The target is a rhodanese-related sulfurtransferase from Bacteroidota, or possibly one domain of it. The site is a set of strands bearing aromatic side chains and lysines, bordered by loops with acidic residues.

Target sequence: MSEILSWISQWMTSNCNGSWEHMYGVKIGTLDNPGWYVTIDLTDTELESLEMETDVIENTEDDWYYYKGKDKKYFGAGDLNKLEFLLYAFKDLVEKHKA

Starting binder, a nanobody: EVQLVESGGGLVQPGGSLRLSCAASGFVFSIATIGWFRQAPGQEREFVALIRMRNGRTDYEDSAKGRFTISRDNAKNTVYLQMNSLKPEDTGVYFCAARGFSLAAMEPTDYWGQGTQVTVSS

Modelled complex:
Amino acid sequence: MSEILSWISQWMTSNCNGSWEHMYGVKIGTLDNPGWYVTIDLTDTELESLEMETDVIENTEDDWYYYKGKDKKYFGAGDLNKLEFLLYAFKDLVEKHKA
Amino acid sequence: EVQLVESGGGLVQPGGSLRLSCAASGFVFSIATIGWFRQAPGQEREFVALIRMRNGRTDYEDSAKGRFTISRDNAKNTVYLQMNSLKPEDTGVYFCAARGFSLAAMEPTDYWGQGTQVTVSS
């Protein structure tokens, strides 16, 4: 299992309390841009109050990303090579909050 | 909640101009695709124009090219359709449509406005 997949699994585990995981979670899917999206519920997590947003970063038509935290959710989107990047972007937000 | 609110329709003479507006709220606009479709009575809804909010690229149906311009105002989350040199065959209900990401639903979803009537007649 890749390092980032292990990390997100541990993050998910740390937020499970018998209730949270029945209402909230992590969702990954595709976009017709084309691309990936990642959404993560932040309710009752350390990042519940996260407020930030990148500009859309577009280096080329095939090299772009965007992510934000708002309304108790993390949302990331990017081209088809950005799935791990979007998860690492979330990890960085978690780690910055702990600092 | 997601809302697409069209405005700017009306009655205009052939050769005239109208500017339609679509004010959008409730989805992630930065990566959405937003556009316009029109429907004449008894006809299928037909594509008119779209704009990709990510990079500003536009597409038009053939009869709109050179006459219609789609544009965006990202600060206001609004898309415009400038329609010049209007013809009677442009008559119909114009719908704003978006493929956007809803944070509440946590997935991509298609949205439609209620439509605004455009009538081109003497």

Numbering runs sequentially along each chain rather than by an antibody scheme. All structures and changes in binding here are computed, and none is confirmed by measurement. Each candidate makes replacements in the incumbent, the best binder so far, and is compared with it.

## Candidate 1

Q: What happens to binding when the binder carries I31L in CDR1 and M106D in CDR3?

A: Predicted binding stays about level, so the incumbent remains. Leucine trades target Y66 for W64. Aspartate forms a salt bridge with target K73 but sits near the like-charged D41, so gains and costs may cancel.

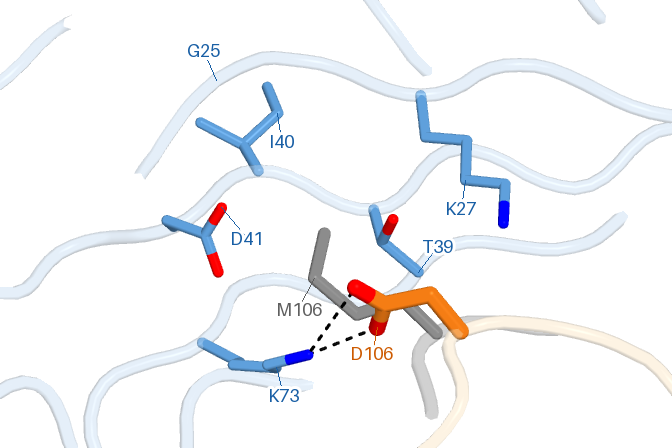
M106D beside target K27, D41 and K73, with the old side chain gray, the new one orange and target residues blue. Only one of the repeated predictions is pictured each time, with dashes for its possible hydrogen bonds; only those that persist from model to model count as bonds in the text.

## Candidate 2

Q: Is R54G in CDR2 harmful or helpful to the complex?

A: Harmful, by prediction. Arginine rests against target V56 and W64 and pairs with E58. Glycine has no side chain to do either, and the model cannot place this binder reliably.

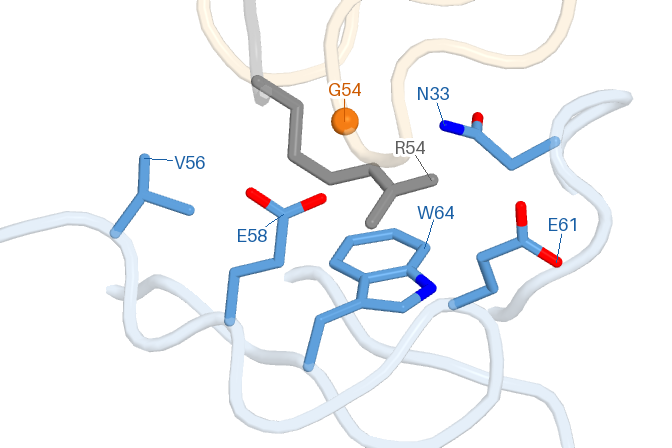
R54G with target V56, E58 and W64.

## Candidate 3

Q: If S30A in CDR1 and P108M in CDR3 go into the binder, is the complex more or less stable?

A: Far more stable in the model, making this the incumbent. Alanine settles against target Y66, which serine only grazes. Methionine gives up proline's contact with target Y37, while binder F101 gains target L31. Better nonpolar packing may explain the gain, but neither replacement can be credited alone.

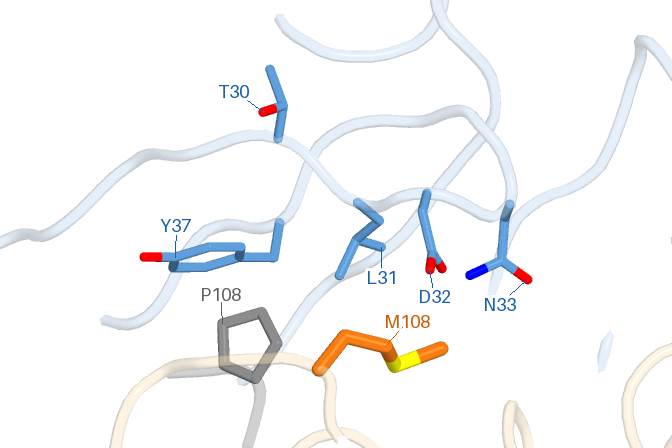
P108M with target L31, D32, N33 and Y37.

## Candidate 4

Q: What happens to binding with R54Y and M106V?

A: Predicted binding improves, and both carry forward. Tyrosine loses the salt bridge to target E58 but keeps W64, lies against N33 and hydrogen-bonds to its backbone. Valine keeps target K27 and Y37 but loses T39. Binder I31 and N55 also gain hydrogen bonds, so the benefit may be spread across the interface.

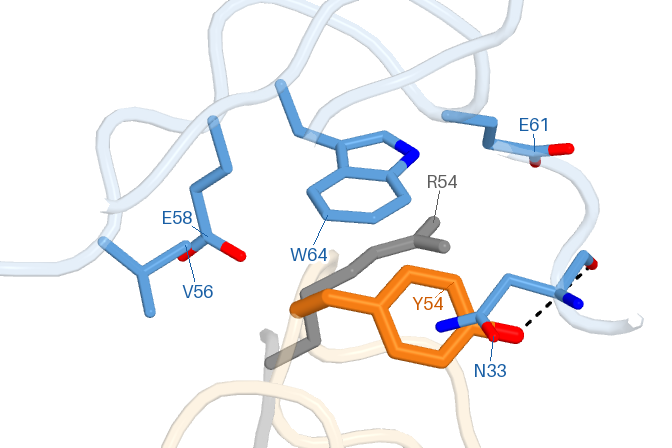
R54Y with target N33, E58 and W64.

## Candidate 5

Q: Are G56L in CDR2 and R99P in CDR3 harmful or helpful?

A: Very harmful, by prediction, with no dependable pose. In the incumbent, G56 hydrogen-bonds through its backbone to target E58, and R99 forms a salt bridge with target D32. Proline removes that positive charge, and either replacement could distort its loop.

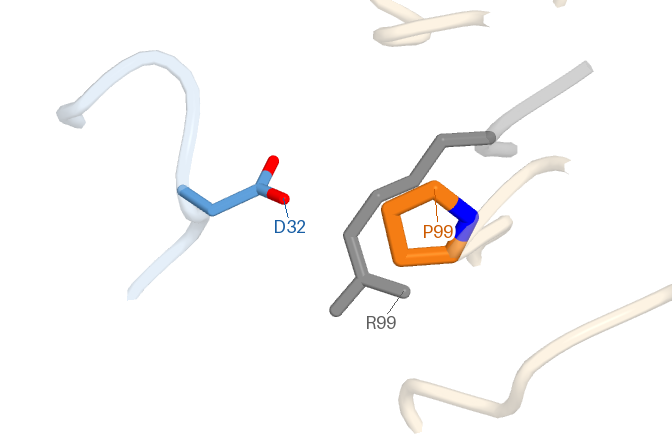
R99P with target D32.

## Candidate 6

Q: With M53S in CDR2 and F101N in CDR3, is the complex more or less stable?

A: Far less stable in the model, and the binder's placement becomes uncertain. M53 only brushes the target, whereas F101 sits among target L31, Y37 and F75. Putting a polar amide on that hydrophobic patch is the likelier cause, though it is not tested alone.

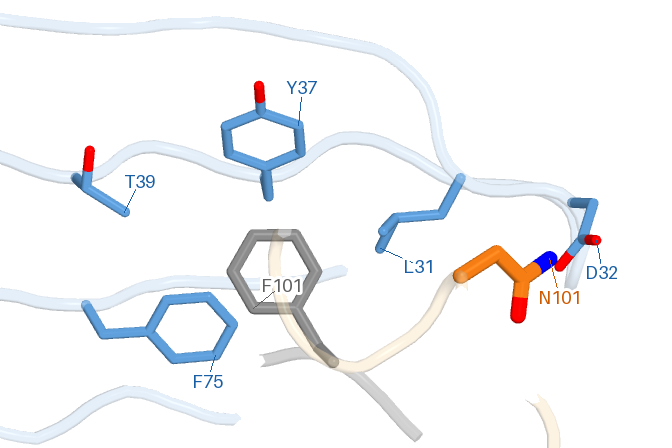
F101N, overlaid on the earlier design's pose, with target L31, Y37 and F75.

## Candidate 7

Q: What happens to binding when CDR3 carries A105G?

A: Predicted binding deteriorates. Neither residue touches the target consistently, so contacts do not explain this. Glycine may make the loop too flexible.

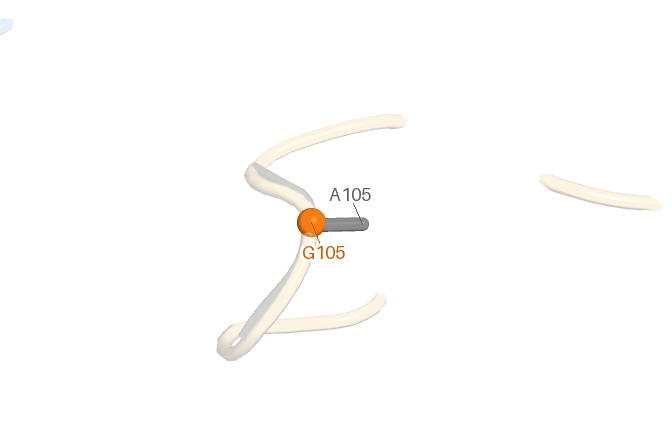
A105G, with no target residue near enough to draw.

## Candidate 8

Q: Is N55G in CDR2 harmful or helpful?

A: Harmful, as computed. Asparagine touches target E61 and hydrogen-bonds to its backbone, while glycine only skims E58. The neighbouring binder residue Y54 also loses target N33 and W64, suggesting that a side chain at 55 helps position the loop.

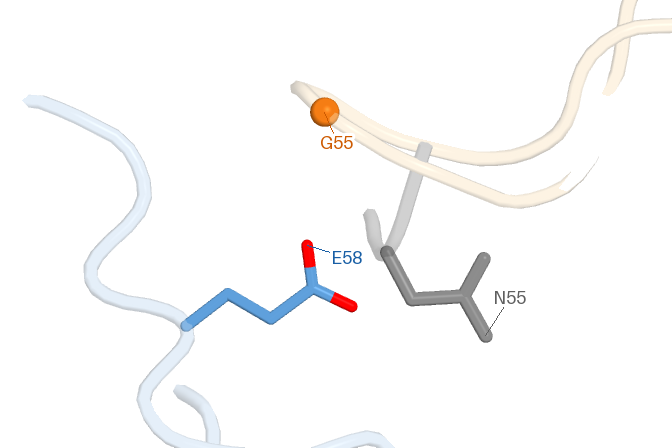
N55G near target E58, with the old binder overlaid on the new pose.

## Candidate 9

Q: If I31L goes in alone, is the complex more or less stable?

A: Far less stable, by prediction. Leucine keeps the backbone hydrogen bond to target N33 and the contacts with F75 and A77, but trades Y66 for W64. The side chains are isomers, so shape probably matters. Candidate 1 tolerates this replacement, but in an earlier binder and alongside M106D.

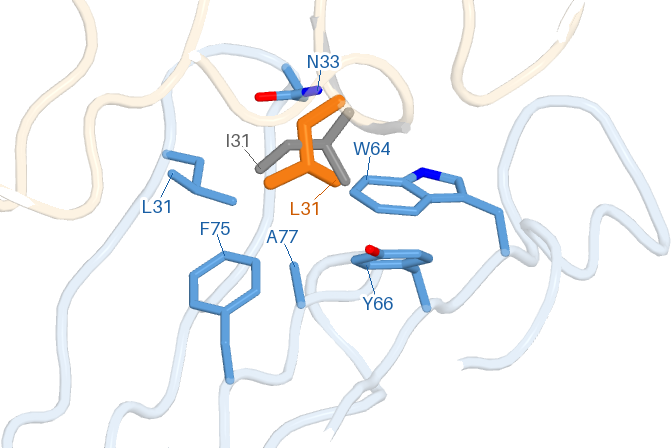
I31L with target W64, Y66, F75 and A77.

## Candidate 10

Q: What happens to binding when CDR3 carries L103Y?

A: Modelled binding deteriorates. Both side chains lie against target F75, so the contacts offer no clear cause. A larger, more polar ring may fit less well.

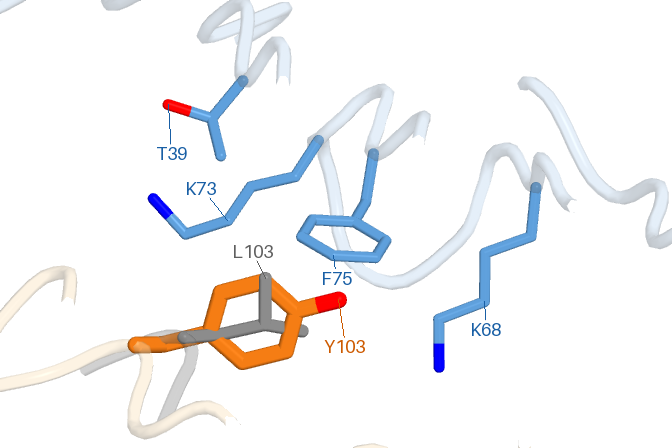
L103Y with target K68, K73 and F75.

## Candidate 11

Q: Is N55I harmful or helpful?

A: Helpful, by prediction, and it joins the incumbent. Isoleucine gives up the hydrogen bond to target E61 but spreads across T60, E61 and W64, while the backbone of binder Y54 gains a hydrogen bond to target N59. These gains apparently outweigh the losses, which include links from binder G56 and R72 to target E58.

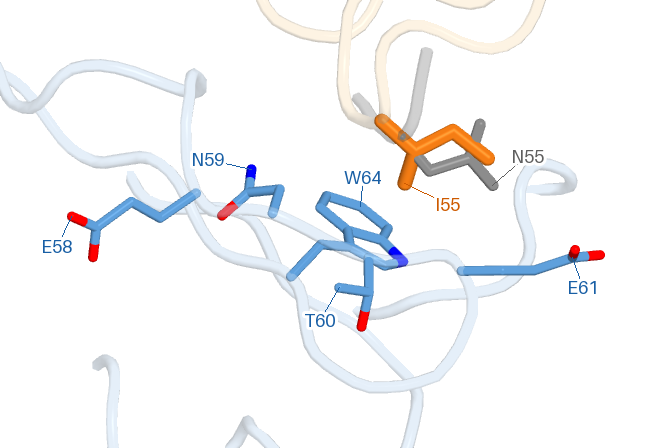
N55I with target T60, E61 and W64.

## Candidate 12

Q: With I31L and M108L, is the complex more or less stable?

A: Far less stable in the model. Binder position 31 gains target W64 but loses A77 and the hydrogen bond to N33. Binder position 108 moves from the target's hydrophobic L31 to its charged D32, and binder I55 loses target T60 and W64. Either replacement could contribute.

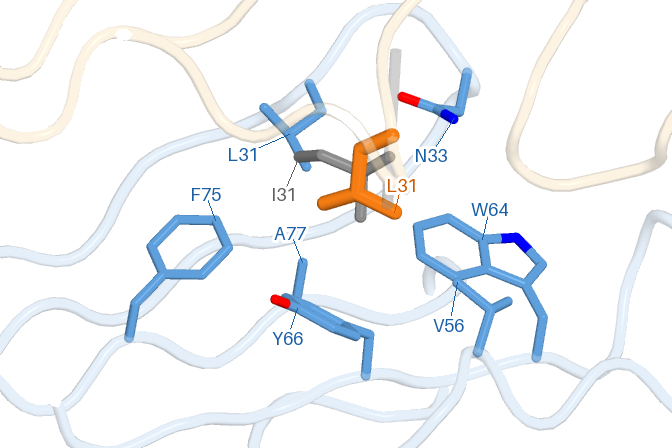
I31L with target N33, W64, Y66 and A77.

## Candidate 13

Q: What happens to binding with I31V and R99Q?

A: Predicted binding deteriorates sharply. The shorter valine no longer reaches target A77, and neutral glutamine cannot keep the salt bridge to target D32. The costs of lost packing and lost charge cannot be separated here.

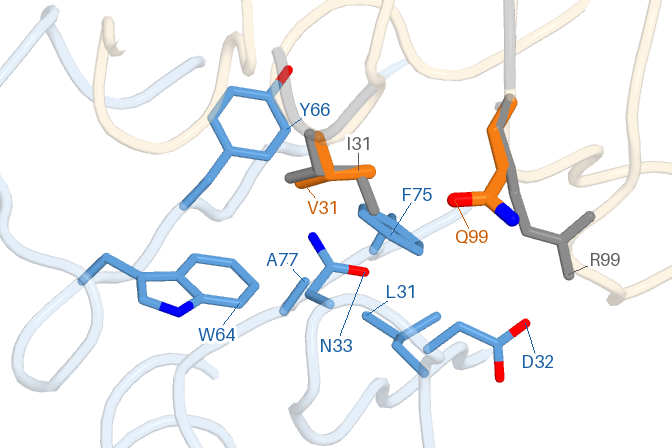
I31V and R99Q with target D32, Y66, F75 and A77.

## Candidate 14

Q: Are A30S and I31L harmful or helpful?

A: Very harmful, as computed. Serine still meets target Y66. Leucine picks up the target's L31 and W64 but loses Y66 and the hydrogen bond to N33. Candidate 9 makes leucine the stronger suspect, without clearing serine.

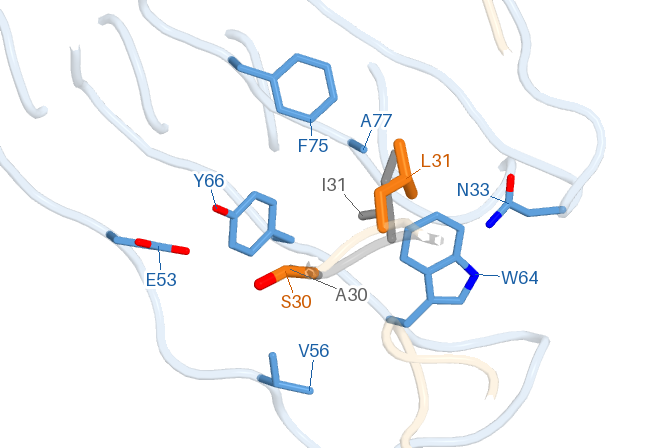
A30S and I31L with target N33, W64 and Y66.

## Candidate 15

Q: If Y54V goes in, is the complex more or less stable?

A: Less stable, by prediction. Valine keeps target W64 but loses the packing against N33 and the hydrogen bonds to N33 and N59. Tyrosine's reach and hydroxyl probably suit the span between these target loops.

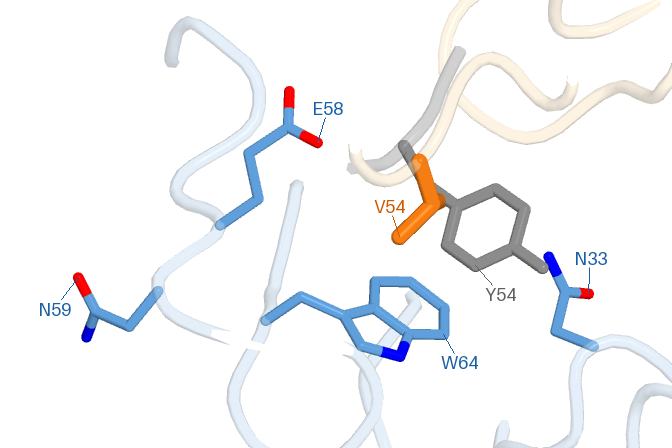
Y54V with target N33, N59 and W64.

## Candidate 16

Q: What happens to binding when the binder carries M53Y?

A: Modelled binding deteriorates greatly. Methionine only grazes target V56, whereas tyrosine meets N33 and W64 and hydrogen-bonds to W64. However, binder Y54 loses its hold on target N33 and N59. The new ring seems to displace a more useful neighbour.

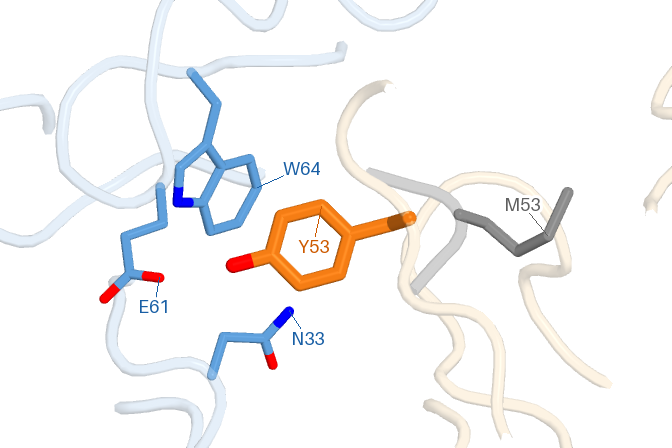
M53Y with target N33, E61 and W64.

## Candidate 17

Q: With I31V and L103Y, is the complex more or less stable?

A: Far less stable in the model. Valine loses target Y66 and A77, and binder V28 also leaves Y66. Tyrosine keeps target F75 and adds K73. L103Y is unfavorable alone in candidate 10, and thinner CDR1 packing probably adds to the cost.

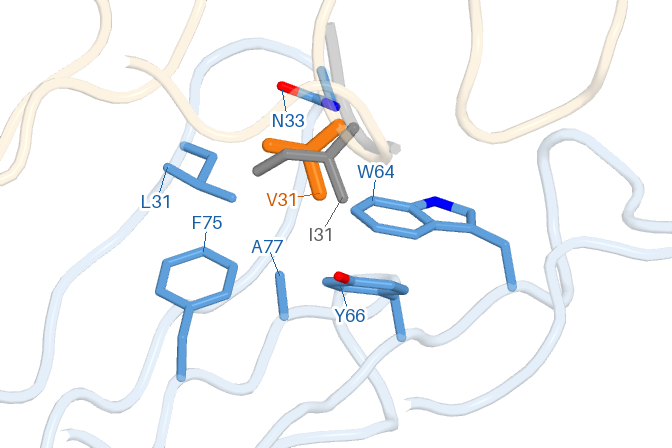
I31V with target Y66, F75 and A77.

## What the predictions favor

The best design is candidate 11, which carries S30A, R54Y, N55I, M106V and P108M and is predicted to bind far better than the starting nanobody.

Final sequence: EVQLVESGGGLVQPGGSLRLSCAASGFVFAIATIGWFRQAPGQEREFVALIRMYIGRTDYEDSAKGRFTISRDNAKNTVYLQMNSLKPEDTGVYFCAARGFSLAAVEMTDYWGQGTQVTVSS

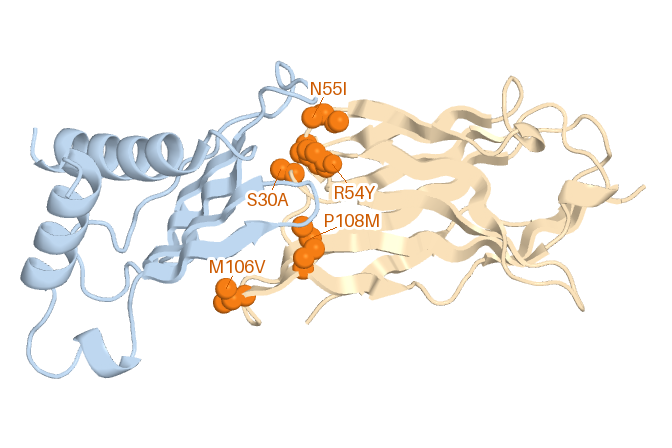
The final complex, with the target pale blue, the binder pale orange and side chains that differ from the start as orange spheres.

The predictions favor closely fitted hydrophobic side chains over the target's strands. Binder I31 covers target Y66, F75 and A77, with binder V28 and A30 also on Y66. In CDR3, the aromatic F101 covers target L31, Y37 and F75, and leucine is preferred to tyrosine at binder position 103. Binder V106 and M108 extend this surface, although neither is tested alone.

At the target's loops, the predictions favor a mix of packing and polar contacts. Binder Y54 hydrogen-bonds to target N33 and N59, and hydrophobic I55 joins it against target W64. Binder R57 and R99 supply positive charge for target E61 and D32, respectively.

They argue against leucine or valine at binder position 31, an aromatic ring at 53, a short side chain at 54, and glycine at 55 or 105. Losing the charge at 99 or the ring at 101 also looks costly, though that evidence, like that for valine at 31, comes only from paired replacements.